Side-chain swaps in a minibinder against ribosomal protein uS5

The surface covered by the binder consisted of an exposed β-strand, its neighboring strand and nearby helical residues on small ribosomal subunit protein uS5 from Candidatus Berkelbacteria. The binder, 87 residues long, met this surface mainly with its second strand, the following loop and its first helix. All structures and binding outcomes described here were computed, and none was measured.

Target sequence: MKEVSRRQEKEYEERVIEINRVSRTVKGGRRIRFRALVVVGDRKGKVGLGVGKSTEVANSIAKATSQAKKRMVKIPISKEGSVLHDVKATYGATTVMMKPAKEGASVIAGGTVRAVVEALGLKNVVAKSIGSTNKINNAKAAILALGKTVAAANRAE

Starting binder sequence: MVYIIEVKDKNGKIYEIEVKDEASKKKAPPPTDRYVPYPQEDGSYVPIPENLDDPEMIENILATVKALKKVYGPDLIVLRVYPAEEQ

The two are predicted to dock like this:
Amino acid sequence: MKEVSRRQEKEYEERVIEINRVSRTVKGGRRIRFRALVVVGDRKGKVGLGVGKSTEVANSIAKATSQAKKRMVKIPISKEGSVLHDVKATYGATTVMMKPAKEGASVIAGGTVRAVVEALGLKNVVAKSIGSTNKINNAKAAILALGKTVAAANRAE
Amino acid sequence: MVYIIEVKDKNGKIYEIEVKDEASKKKAPPPTDRYVPYPQEDGSYVPIPENLDDPEMIENILATVKALKKVYGPDLIVLRVYPAEEQ
């Protein structure tokens, strides 16, 4: 049986990427909410992305974290701690590209993509994002790119 | 308006959190090296740029730091708060 504690174990890494104050128009005026973007990973090939909204920042983070844990995907990691092959994916106006790297090369990636691959457990990868700097789109594009390596794992076996 | 909160946990790991306000059309003032320390209930301080005069963004930043301490631990240190360029 798998048990997970949000704060006492290093099995899951949680990273808050963005807190965004947004307005929602309702009858009687505007209501303010906070939107949190959170990445969760086990550093062993599982990573999830969550977006949560609430009237309070702490609650938006909690909702985003819960969503991320429910929507984790499993991505193959090479012997060198990298992606299995070159991948590229686009989400919205953002394109993310990733290339395998040798043991010792480290994670070379920009902020949001770096958070995703580090939470996943990659140790050696070169990645970059092109286009919009929207952090939700960057994170989603990174997840899509990583997902393209799943079929390659099946073929390589 | 977009600000970056740079924090360090007890192990020395650095995190950057983007704080945005889509509900506002105000633009962030230029970067400054002058800061006002805002006290937190736990006796720590958040260094807020002195030229940030938007009370909603200040409150947003302070609430975010409080929430981050629940995620990363009570020993979280706020290193910097600074404006970022918007897309």

Each variant was built on the reference, meaning the best design so far, and compared with it. Swaps always refer to the binder.

1. Y15H, K20F and E22F altered the binder's strand and loop. Y15 had no stable partner, K20 formed a salt bridge with target E18, and E22 bonded to target N20 and R35. The variant ranked far lower and was dropped. No reliable bound arrangement emerged, so the cause was uncertain, although phenylalanine could supply neither salt bridge.

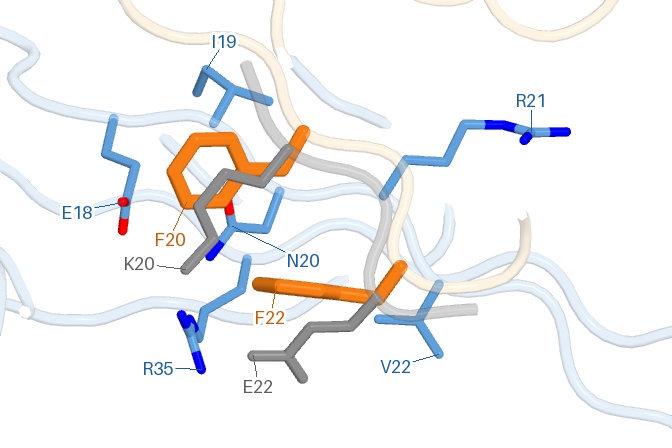
K20F and E22F beside target E18, N20 and R35, with old side chains gray, new ones orange and target residues blue. Throughout, dashed lines are the polar contacts of just the one model drawn; the text counts only contacts that most of the models share.

2. E18H and E22Y replaced two glutamates, salt-bridged to target K135 and R35 respectively. Predicted affinity was much lower. Backbone pairing survived at both positions, but both salt bridges disappeared, as did the hydrogen bonds to target N20. Tyrosine probably suited the polar site around N20 and R35 poorly, though its effect was not isolated.

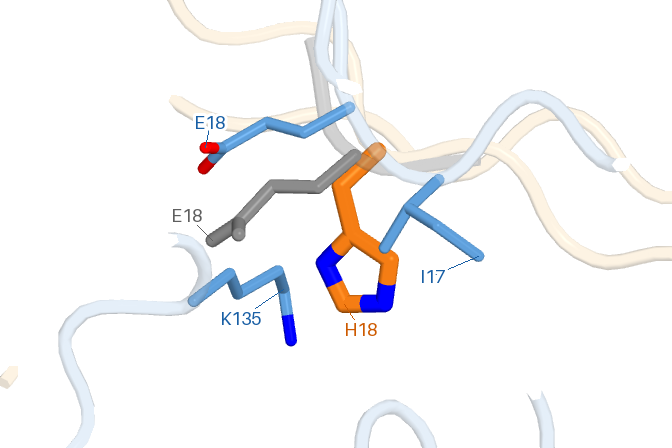
E18H with target I17, E18 and K135.

3. I17V shortened a strand residue touching target V16, while Y72R replaced a helix residue hydrogen-bonded to the V16 backbone. The calculation disfavored the pair. Valine still reached target V16, and arginine bonded to the target E14 backbone instead. Binder N60 lost contact with target F34, suggesting a small shift of the helix.

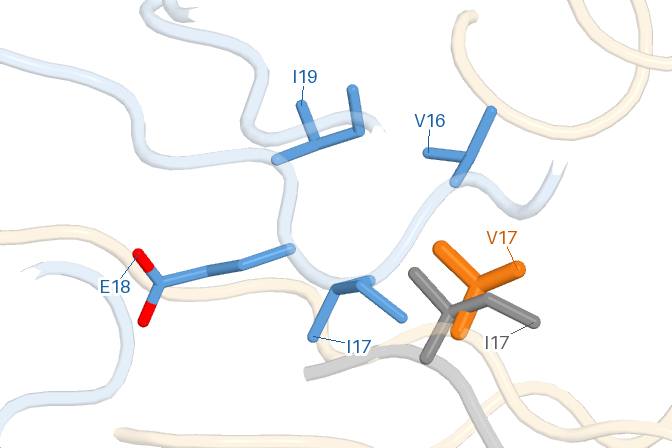
I17V with target V16 through I19.

4. E18Q and A23L came next. Binder E18 bridged to target K135 but also lay near the like-charged target E18, and loop residue A23 met target R21, V22 and S23. This variant scored above the starting design and became the reference. Glutamine kept the strand pairing and hydrogen-bonded to target E18, while leucine lay against target R21 through S23, losing alanine's backbone bond. Relief of repulsion and fuller packing were both plausible causes.

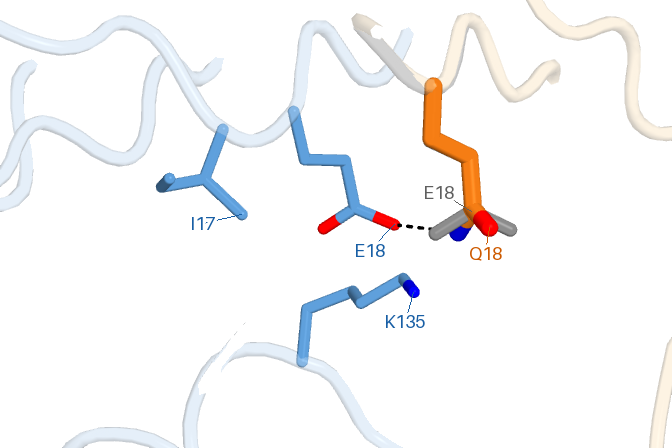
E18Q with target I17, E18 and K135.

5. Y15R replaced a binder residue that grazed target R15, while Q18E and L23A reversed the swaps facing target E18 and R21 through S23. A large predicted loss followed. The restored glutamate regained target K135 as a salt-bridge partner but again faced target E18. The arginine paired with target E13 yet approached target R15. Either repulsion, or the smaller loop residue, could have contributed.

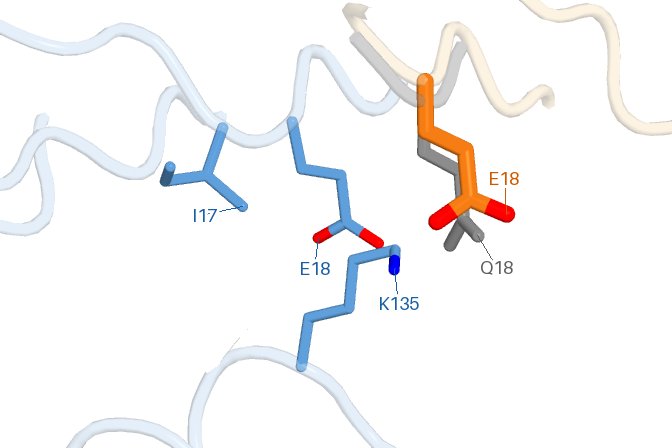
Q18E with target I17, E18 and K135.

6. V19A, L23E and A67P were combined. Binder V19 only brushed target I19, L23 covered target R21 through S23, and A67 sat against target V57 and A58. The design ranked far below the reference. Glutamate bonded to target S23 and R30 but gave up packing against R21 and V22. Proline additionally reached target I61, but may have strained the binder's helix because it lacks a backbone NH.

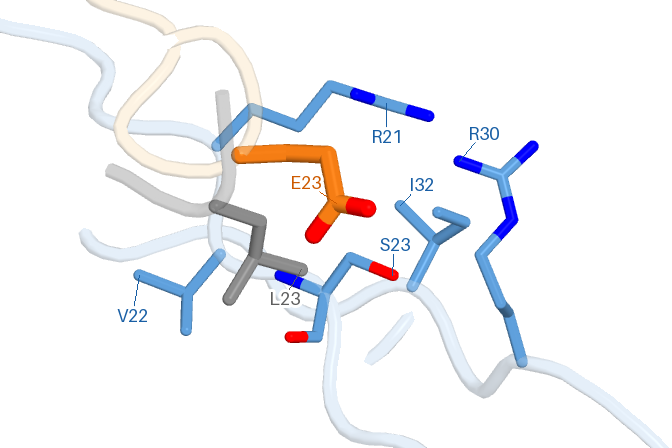
L23E with target R21, V22, S23, R30 and I32.

7. K13F removed the binder lysine paired with target E13, while L68F and Y72H changed helix residues contacting target V16. The set was strongly disfavored by the calculation. F13 found no lasting partner, F68 stayed against target V16, and H72 bonded to the target E14 backbone. The lost salt bridge may have mattered, as may crowding by F68, since binder A67 lost contact with target V57.

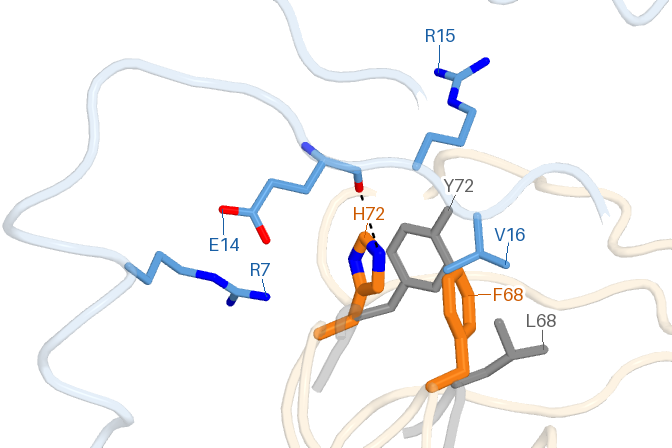
Y72H and L68F with target R7, E14, R15 and V16.

8. K13E, L23V and Y72F changed the binder residues meeting target E13, R21 through S23, and the V16 backbone, respectively. Predicted affinity was lower. The new glutamate paired with target R15 and R43 but faced target E13, and valine extended the loop's contacts to target I32. Phenylalanine nestled among target E14, V16 and I61 without a hydrogen bond. The added contacts apparently did not offset the charge reversal or the missing hydroxyl.

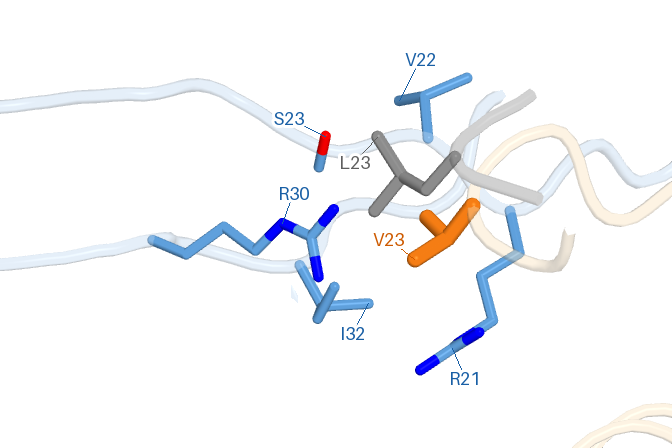
L23V with target R21, V22, S23, R30 and I32.

9. Q18R and K20F altered two binder residues that paired with the target strand, Q18 also bonding to target E18 and K20 touching target N20. The variant scored below the reference. Backbone pairing persisted, and phenylalanine still touched target N20. Arginine formed a salt bridge with target E18 but approached target K135, suggesting that either charge at this position met a repelling neighbor.

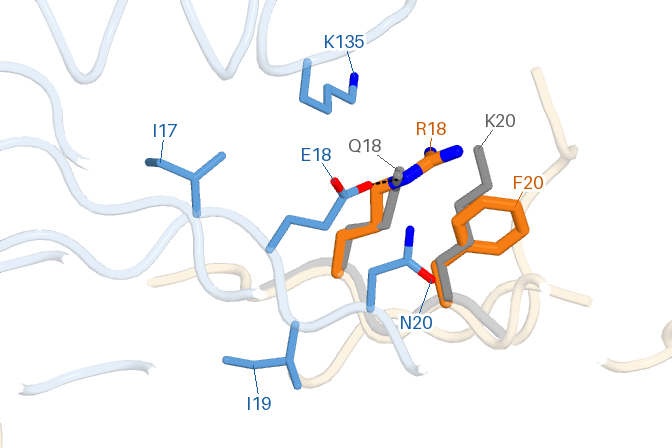
Q18R and K20F with target I17 through N20 and K135.

10. L23V was tried again, now with Y45L and N60L. Binder L23 lay along target R21 through S23, Y45 had no persistent target contact, and N60 touched target F34. The result was a predicted gain, and all three swaps entered the reference. Valine again reached target I32, L45 made no steady contact, and L60 offered target F34 a nonpolar partner. Better hydrophobic matching was a reasonable explanation, although no single swap could be credited.

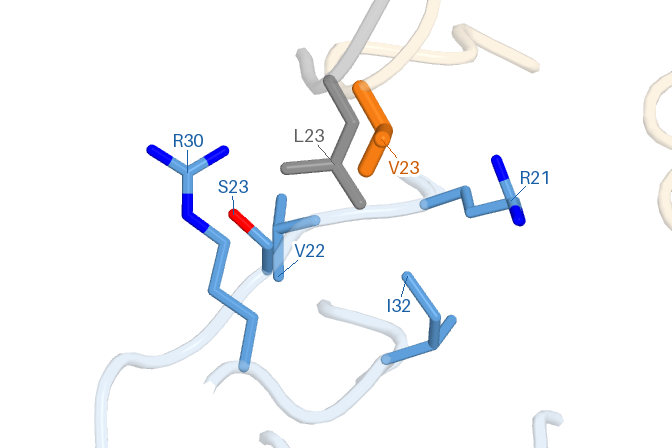
L23V alongside target R21 through S23, R30 and I32.

11. D21E lengthened a binder residue salt-bridged to target R21, V23A shortened the one reaching target I32, and V71Q replaced a helix contact with target V16. The combination ranked lower. The salt bridge held, but alanine only skimmed target S23, and glutamine left target V16 for E14 and I61. Reduced nonpolar packing was the likely cost.

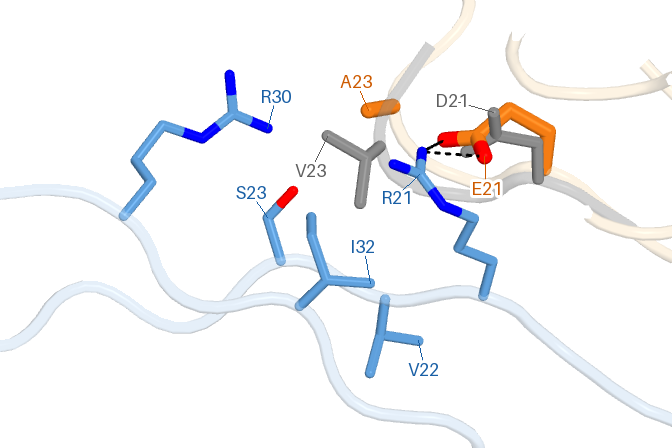
V23A and D21E with target R21, V22, S23, R30 and I32.

12. L60E, A67Q and K70P all fell in the binder's helix, where L60 touched target F34, A67 touched target V57 and A58, and K70 lightly met A58. Predicted affinity dropped sharply. Glutamate left target F34 to pair with R21, glutamine bonded to the target A58 backbone, and proline had no steady partner. Binder E22 also lost its bridge to target R35. Helix distortion and the lost aromatic contact could each have been responsible.

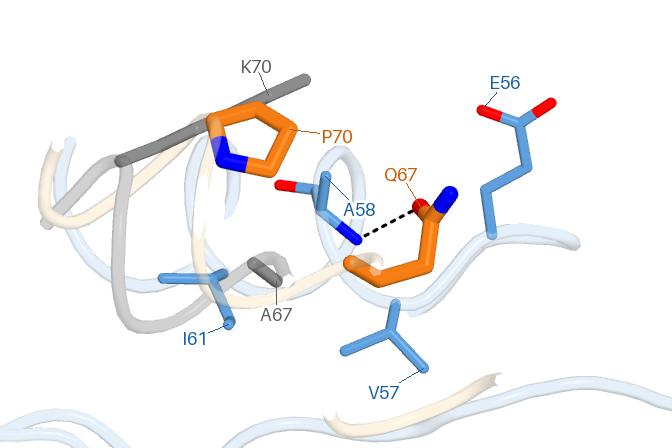
A67Q and K70P with target E56, V57, A58 and I61.

13. K20R, E56Q and D75N were conservative swaps. Binder K20 now contacted the target only through its backbone, E56 was salt-bridged to target R21, and D75 had no regular partner. The ranking was essentially unchanged, and the reference was retained. Arginine preserved the backbone pairing, Q56 hydrogen-bonded to target R21, and N75 remained unengaged. A neutral hydrogen bond apparently sufficed at position 56.

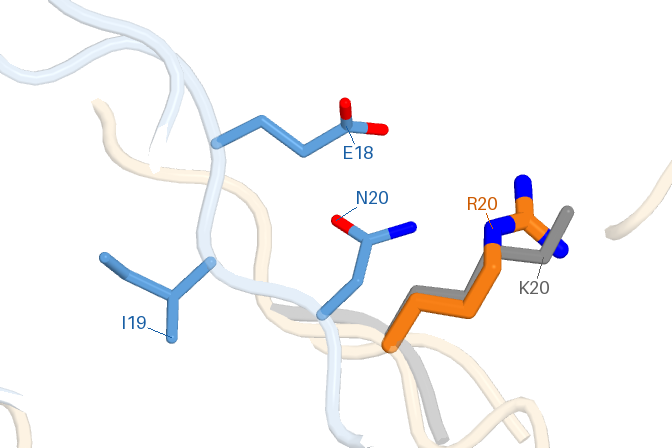
K20R with target E18, I19 and N20.

14. D21Y and A67L put larger side chains where the binder had paired with target R21 and sat against target V57 and A58. The variant scored far below the reference. The calculation found no dependable binding geometry, leaving the lost charge pair and crowding at the helix as conjectures.

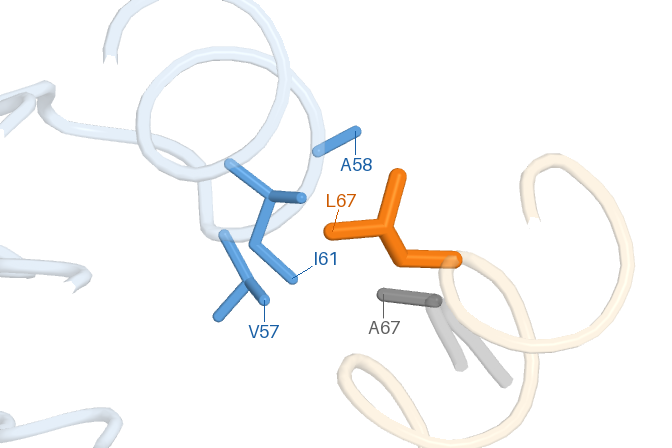
A67L with target V57, A58 and I61.

15. D21M and E22R replaced the binder's acidic partners for target R21 and R35. This gave a predicted loss. Methionine still touched target R21 without a salt bridge, and arginine kept only its backbone bond to that residue. Binder V23 also lost contact with target R21 through S23, suggesting that the acids had helped seat the loop.

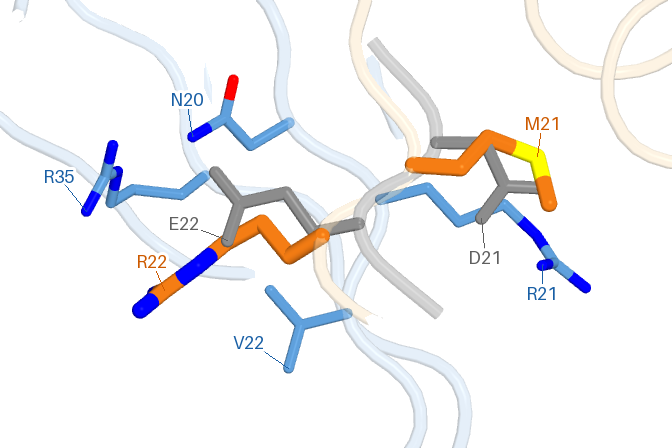
E22R and D21M with target N20, R21, V22 and R35.

The best design was variant 10, which carried E18Q, A23V, Y45L and N60L relative to the start. It ranked far higher than the starting design, and its interface was predicted with confidence.

Final binder sequence: MVYIIEVKDKNGKIYEIQVKDEVSKKKAPPPTDRYVPYPQEDGSLVPIPENLDDPEMIELILATVKALKKVYGPDLIVLRVYPAEEQ

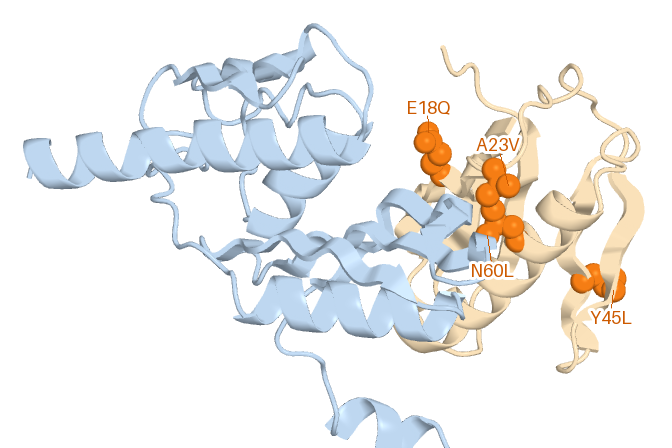
The whole final complex, with the target pale blue, the binder pale orange and side chains differing from the start shown as orange spheres.

The predictions favored a binder whose positions 18, 20 and 22 paired through their backbones with target I17, I19 and R21. Around this pairing, they favored neutral glutamine at 18, between target E18 and K135, and acids at 21 and 22 for target R21 and R35. Nonpolar contacts came from valine at 23 against target V22 and I32, leucine at 60 against target F34, a small alanine at 67 against target V57 and A58, and binder I17, L68 and V71 around target V16. Binder K13 and Y72 added polar contacts with target E13 and the nearby backbone.

Because swaps were always combined, the preferences at single positions remained inferences. The calculations argued against charge at binder position 18, aromatic or basic residues at 22, alanine or glutamate at 23, larger residues at 67 and proline within the helix. New salt bridges did not rescue variants that also introduced a like-charge neighbor or surrendered nonpolar packing.